# Mutating a nanobody against a PepSY domain-containing protein

The target was a PepSY domain-containing protein from Bacillaceae, possibly just one domain of it.

Target sequence: MQIGTRIIYNPYTGYVLNNSLYQMEGALRDDLRPDKIEFIDLPYGYNENHFDTAIEYHVDVETKTIVVDAYIDPETGEIVYNNTAKP

Starting nanobody sequence: QVQLQESGGGLVQAGGSLRLSCAASGSIAGMNSLGWYRQAPGKLRELVAAIFIHGNLYYADSVKGRFTISRDNAKNTVYLQMNSLKAEDTAVYYCNAIRKEHGELQDYWGQGTQVTVSS

A model of the two together, with the target as the first chain:
């Protein structure tokens, strides 16, 4: 049985929350615990726009789609920045 | 600054196994990626396996089913379990971590550990 990824995100900013739901120490960034959350369910093996090697991505809150901001090119091992990522 | 130190490399017969470790000088929780690369003489460096920020694991086709990446956040350590080793796995293996700092992605590299697979 293959189960895709649920992406949980800040519906005001598009920031992905999946890795910030655990207990932590330090200062909490403003956009990590919004008063509302939304989600997108991705199919198993989703890999549009180099998602399989993405190192930074967000959700476009208007279209509710994944935007890959940066990824690793597996052939060169180098970081590639997306033109739309506003690096 | 994050410093990475690999260990566990060495000489092994084909069909054997090795476990590489990468100790980080700080927390590895929340890294944008944690991975292993390798470079054989006369070849380009290639991504072997990684843990990405979306939580999915990546493996190069040449190592799928034989290598397993894992991590222990409590020990700030990343592992590469290498089974069923072949001569073509001979390379220097490098640990890599990527973290966003001050709005920019920063990558950190270990010094590398040699893996040699004899036939």

The site spanned target strands carrying Ile55, Glu56, Tyr57, Ile72, Ile79 and Tyr81, and loops carrying Phe51, Asp52, Thr53 and Pro74. The nanobody met it with its three binding loops (CDR1 to CDR3) and part of its framework. Numbering runs sequentially along each chain, not by an antibody scheme.

All structures and outcomes here were computed, and none was confirmed by experiment. Each variant was made from, and compared with, the best design so far.

1. Lys100Trp, in CDR3, was predicted to strengthen binding. The lysine had formed a salt bridge with target Glu56. Tryptophan gave up that charge pair but lay against target Ile55, Glu56, Asp69, Ala70 and Tyr81, suggesting that broad coverage was worth more here. The mutation was carried forward.

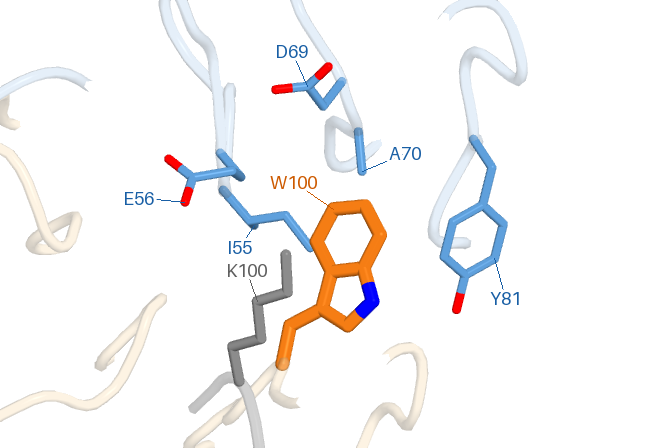
Lys100Trp, with the old side chain in gray, the new one in orange, and target residues including Ile55, Glu56 and Tyr81 in blue. The close-ups each come from a single predicted structure, whose polar contacts are dashed; the text counts only contacts that most of the models share.

2. Phe52Val + Tyr58Arg + Leu105Phe was predicted to be very harmful. In CDR2, Val52 kept target Thr53 but lost Ala54, Ile55 and Ile72, while Arg58 left target Asp52 and Thr53 and hydrogen-bonded to the Pro74 backbone. In CDR3, Phe105 gained target Ile55, Glu56 and Ala70 but lost Ile79. The whole nanobody shifted, and no single mutation could be blamed.

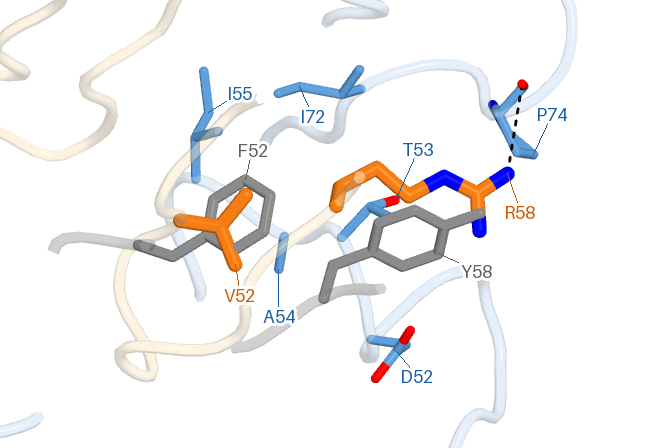
Phe52Val and Tyr58Arg near target Thr53, Ile55, Ile72 and Pro74.

3. Phe52Leu + His54Asn + Asp107Pro was predicted to be helpful, and all three mutations were kept. Leu52 touched only target Thr53. In CDR2, Asn54 traded the histidine's contacts with target Val16 and Glu56 for packing and a backbone hydrogen bond at Phe51, while retaining Tyr57. Position 107, in CDR3, made no lasting contact before or after. Binder Leu105 also gained a hydrogen bond from its backbone to target Tyr81. The credit could not be divided among the three.

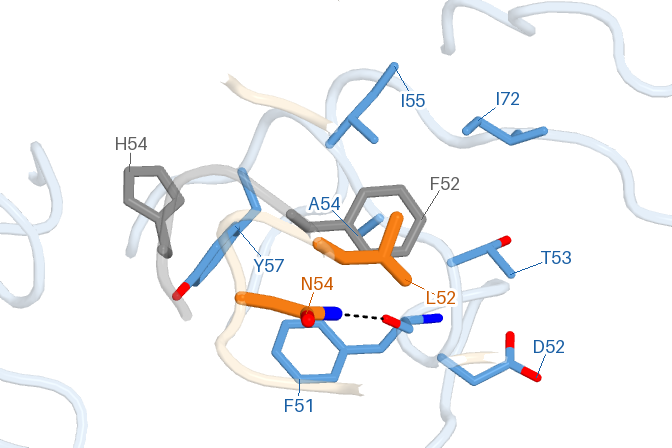
His54Asn and Phe52Leu beside target Phe51, Thr53, Ile55 and Tyr57.

4. Gly103Tyr, in CDR3, was predicted to be harmless but brought no gain, and was not kept. Glycine had only grazed target Lys86, and tyrosine found no stable partner, so this position probably lay outside the working interface.

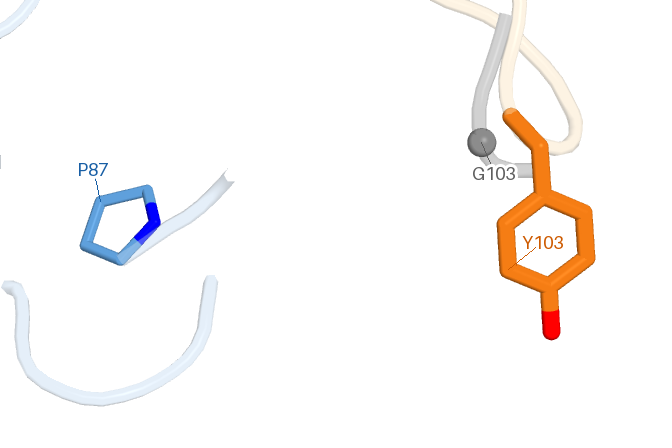
Gly103Tyr with target Pro87.

5. With Ile53Tyr, in CDR2, binding was predicted to weaken sharply. Isoleucine had rested on target Ile55. Tyrosine kept that contact, added target Glu56 and Tyr57, and hydrogen-bonded to Tyr15. However, binder Asn32 and Ile98 both lost their packing on target Ile55, so the larger ring may have disturbed the fit of other residues.

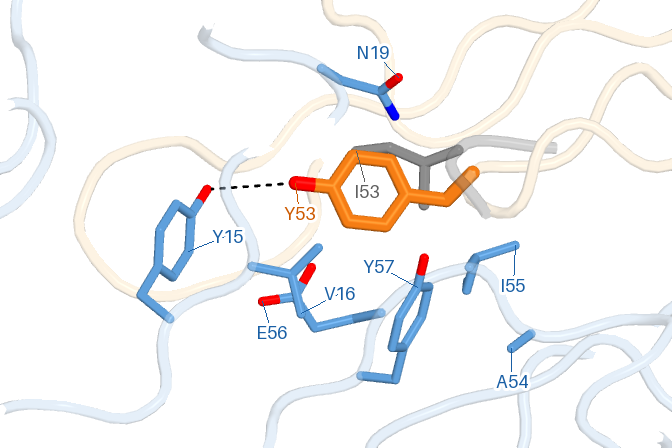
Ile53Tyr among target Tyr15, Ile55, Glu56 and Tyr57.

6. Tyr58Leu was predicted to strengthen binding and joined the best design so far. Leucine covered target Thr53 and Pro74, as tyrosine had. Nearby, binder Leu52 reached target Ile55 and binder Asn56 gained a hydrogen bond to the backbone of target Asp52, although binder Ile98 lost target Ile72. The smaller side chain plausibly let CDR2 settle more closely.

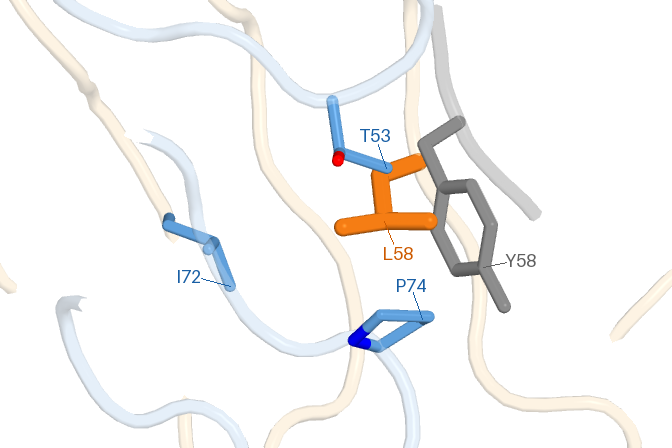
Tyr58Leu next to target Thr53, Ile72 and Pro74.

7. Ile53Trp was predicted to be strongly harmful. Tryptophan kept the isoleucine's contacts with target Ile55 and Tyr57, reached Tyr15, and hydrogen-bonded through its backbone to Asn19. Yet binder Leu52 came away from target Ile55. As with tyrosine, a bulky ring seemed to make its own contacts at a neighbor's expense.

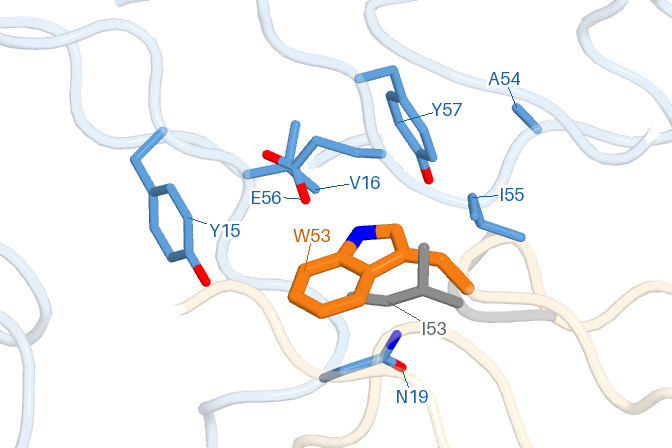
Ile53Trp with target Tyr15, Asn19, Ile55 and Tyr57.

8. For Ser27Asn + Leu52Phe + Leu105Pro, binding was predicted to weaken greatly. Position 27, in CDR1, only brushed target Glu25 either way. Phe52 exchanged target Ile55 for Ile72. Pro105 still touched target Ile79 and Tyr81 but lost Ile55 and the backbone hydrogen bond to Tyr81, a bond that proline cannot donate. Either of the last two mutations could have been responsible.

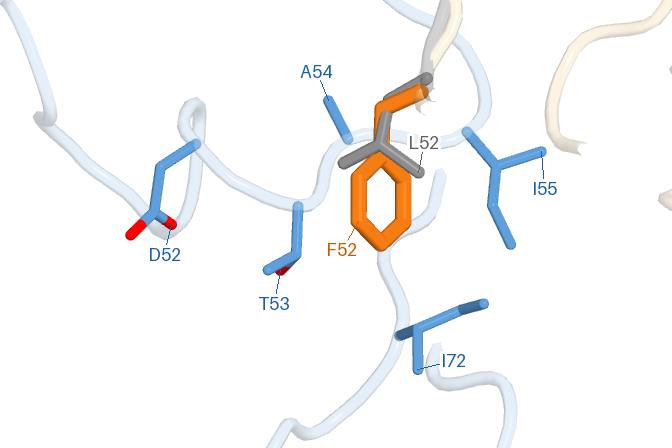
Leu52Phe near target Thr53, Ile55 and Ile72.

9. Asn56Gly, in CDR2, was predicted to be harmful. Removing the side chain removed its hydrogen bond to the backbone of target Asp52, and binder Asn54 also slipped off target Tyr57. The asparagine had probably helped anchor this loop to the target.

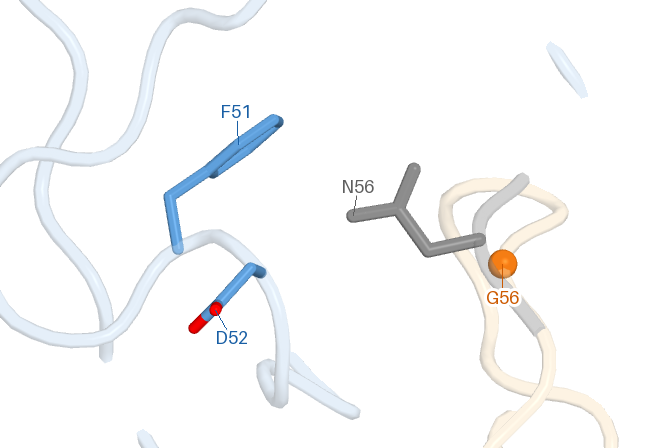
Asn56Gly beside target Phe51 and Asp52.

10. Leu52Val was predicted to weaken binding. Valine touched the same target residues, Thr53 and Ile55. Binder Ile53 gained a backbone hydrogen bond with target Ala54, while binder Asn54 lost target Tyr57. These exchanges did not clearly explain the result, though the shorter side chain may have filled the space less well.

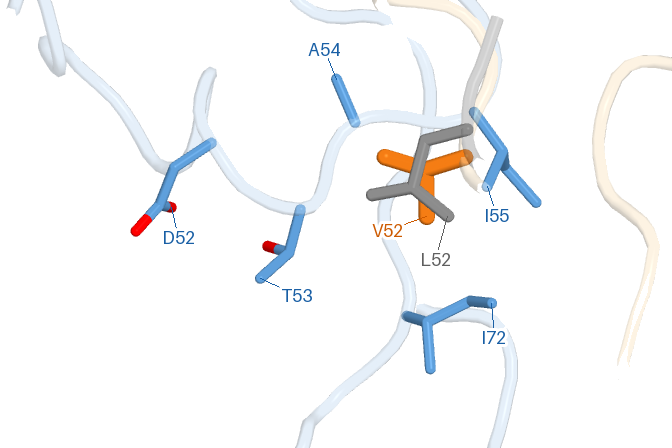
Leu52Val with target Thr53, Ala54 and Ile55.

11. The Trp100Ile variant was predicted to bind more weakly. By this stage tryptophan packed only on target Glu56, and isoleucine touched both Glu56 and Ile55. Elsewhere, binder Asn32 lost its hydrogen bond to target Glu56, binder Ile98 lost target Ile55, and framework Tyr37 lost packing on target Gly77. The large ring may have supported the wider interface.

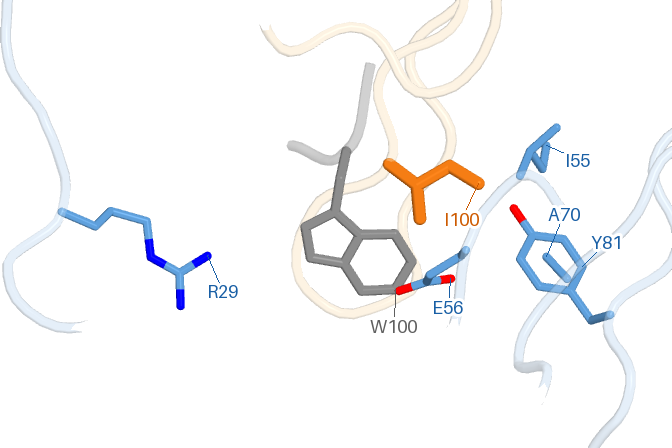
Trp100Ile near target Ile55, Glu56 and Tyr81.

12. Gly30Gln + Leu52Arg + Leu105Trp was predicted to be severely harmful. In CDR1, Gln30 reached target Ala27 and Leu32, where glycine had just skimmed Asn19. Arg52 left target Thr53 and hydrogen-bonded to the backbones of Phe51 and Ala54. Trp105 abandoned target Ile55 and Ile79 for Glu56, Asp69 and Asn83. The nanobody moved, and its Asn32 lost hold of target Ile55 and Glu56. The new contacts apparently could not compensate, whichever mutation caused the shift.

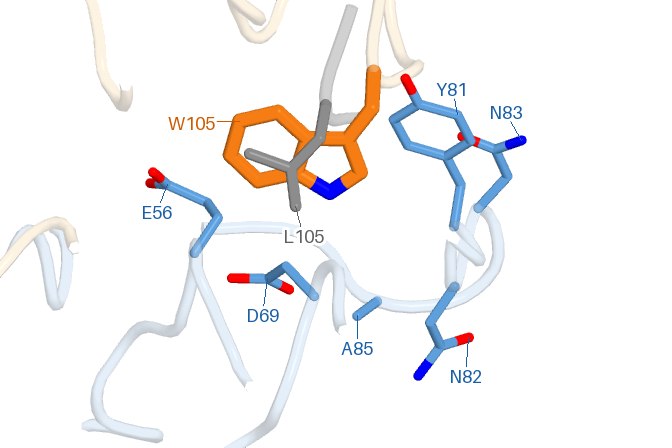
Leu105Trp, with the old binder laid onto the new pose, near target Glu56, Asp69, Tyr81 and Asn83.

13. Leu105Met was predicted to weaken binding. Methionine preserved the leucine's contacts with target Ile55, Ile79 and Tyr81, including the backbone hydrogen bond, and added Glu56. Binder Ile98, however, lost target Ile55. Branched leucine perhaps fitted this hydrophobic patch better than a longer, more flexible chain.

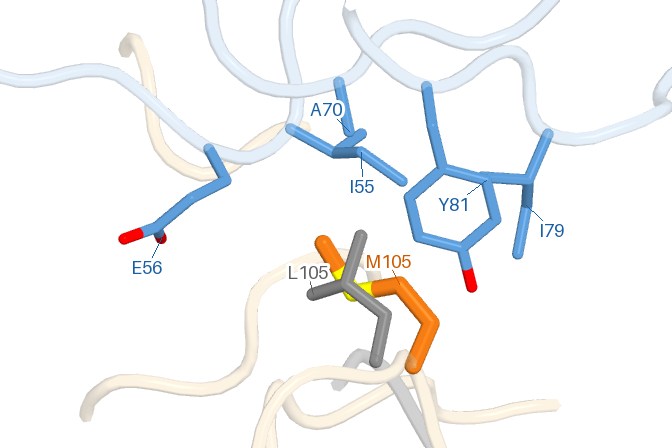
Leu105Met against target Ile55, Glu56, Ile79 and Tyr81.

14. Asn56Asp was also predicted to be harmful. Aspartate has nearly the shape of asparagine, but its side chain cannot donate a hydrogen bond, and its charge may have been repelled by target Asp52. The bond to that residue's backbone disappeared, binder Asn54 lost target Phe51, and binder Leu52 lost target Ile55.

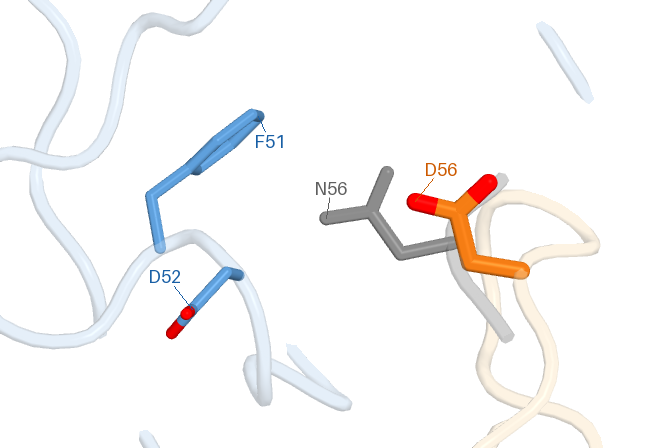
Asn56Asp beside target Phe51 and Asp52.

15. Leu52Phe, this time alone, was predicted to weaken binding substantially. Phenylalanine kept target Thr53 and Ile55 and added Ile72, but binder Leu58 lost target Thr53, hinting at crowding. This mutation could therefore have accounted for the loss in variant 8, though that did not clear the other two.

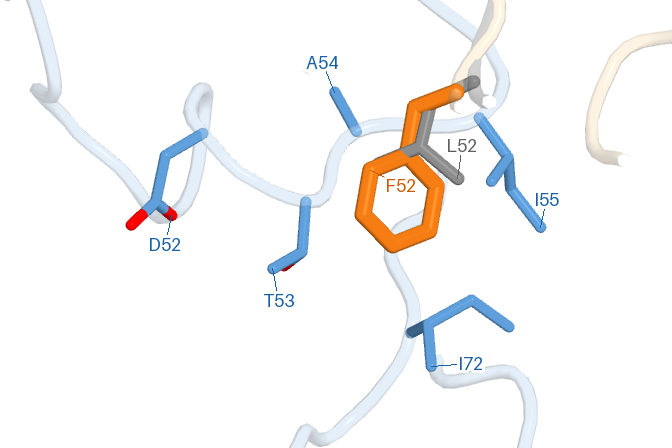
Leu52Phe among target Thr53, Ile55 and Ile72.

16. Leu52Ser was predicted to do considerable harm. Serine stayed on target Thr53 and hydrogen-bonded to the Asp52 backbone, but no longer reached Ile55. Farther away, binder Leu105 lost its hydrogen bond to target Tyr81. A small polar group seemed a poor substitute for leucine's hydrophobic packing.

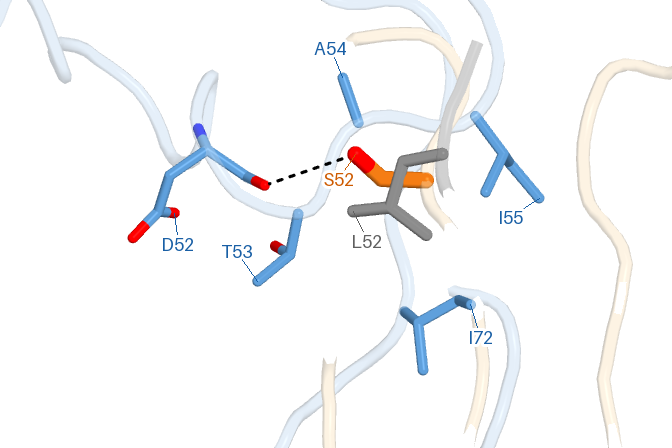
Leu52Ser with target Asp52, Thr53 and Ile55.

17. With Ile53Ser, binding was predicted to weaken. Packing on target Ile55 and Tyr57 gave way to hydrogen bonds with target Asn19 and the Ile55 backbone. Taken with the larger losses from tyrosine and tryptophan, this suggested a need for a medium-sized hydrophobic residue.

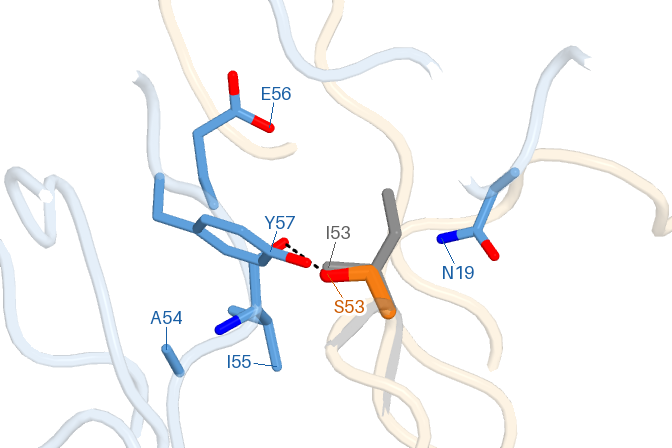
Ile53Ser near target Asn19, Ile55 and Tyr57.

18. Leu52Tyr was predicted to be markedly harmful. Like phenylalanine, tyrosine added target Ile72 to the leucine's contacts with Thr53 and Ile55. No lost contact explained the result, but both rings fared badly, so the space probably suited leucine's shape better.

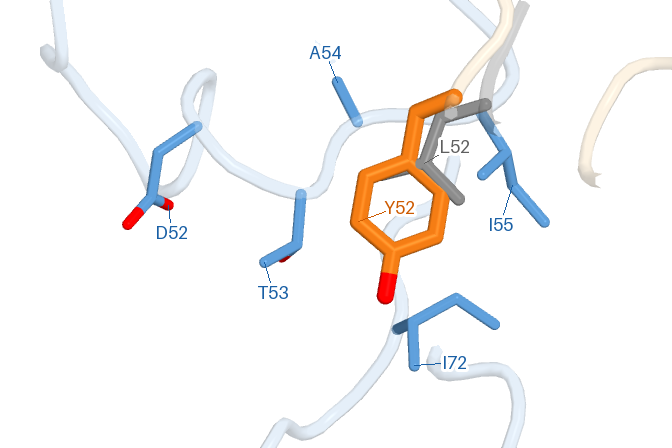
Leu52Tyr among target Thr53, Ile55 and Ile72.

19. Asn56Tyr was predicted to be harmless, with no real gain, and was not adopted. Tyrosine replaced the hydrogen bond to target Asp52 with one to the backbone of target Tyr46, and packed on Phe51 and Asp52, while binder Leu52 lost target Ile55. Unlike glycine and aspartate, it still engaged the target, which may explain why it was tolerated.

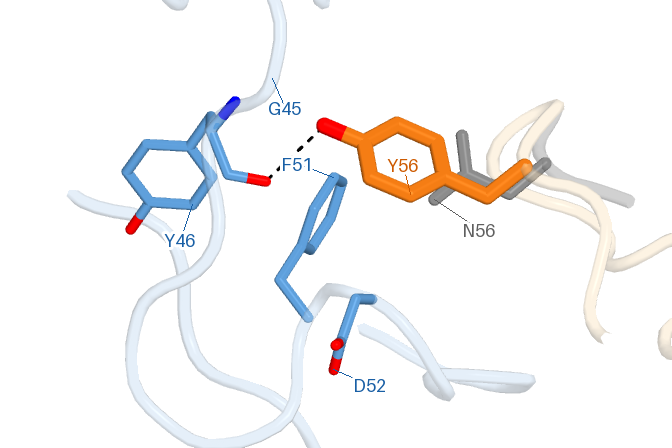
Asn56Tyr with target Tyr46, Phe51 and Asp52.

The best design overall was variant 6, which carried Phe52Leu + His54Asn + Tyr58Leu + Lys100Trp + Asp107Pro. It was predicted to bind much more strongly than the starting nanobody, and its interface was modelled with confidence.

Final nanobody sequence: QVQLQESGGGLVQAGGSLRLSCAASGSIAGMNSLGWYRQAPGKLRELVAAILINGNLLYADSVKGRFTISRDNAKNTVYLQMNSLKAEDTAVYYCNAIRWEHGELQPYWGQGTQVTVSS

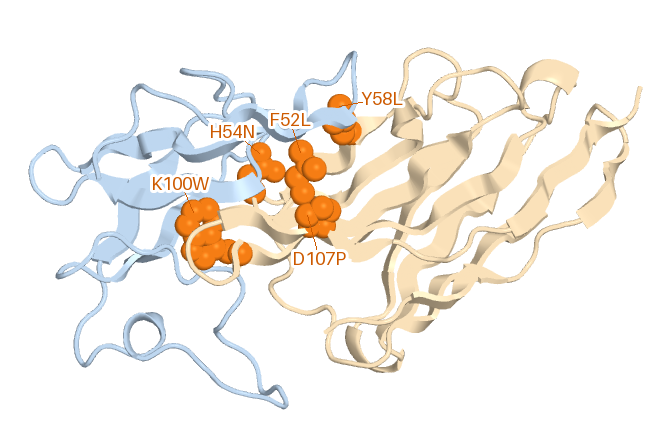
The final complex, with the target in pale blue, the binder in pale orange, and side chains that differ from the start as orange spheres.

Overall, the predictions favored a binder that surrounded target Ile55 with well-fitted hydrophobic side chains. Binder Leu52, Ile53, Ile98 and Leu105 all packed there and extended to target Thr53, Tyr57, Ile79 and Tyr81, while binder Asn32 hydrogen-bonded to the Ile55 backbone and to Glu56. Leucine was preferred at binder positions 52 and 105, and isoleucine at 53. Leucine also beat tyrosine at 58, over target Thr53 and Pro74, and tryptophan beat lysine and isoleucine at 100, beside target Glu56.

Along the target loop at Phe51 and Asp52, the favored design hydrogen-bonded to the backbone through binder Asn54 and Asn56. Asn54 was never tested alone, and tyrosine served about as well at 56.

The predictions argued against aromatic rings or serine at binder positions 52 and 53, valine at 52, glycine or aspartate at 56, and methionine at 105. Extra contacts at a mutated residue were a poor guide to predicted binding, and they often came with losses elsewhere, especially around target Ile55.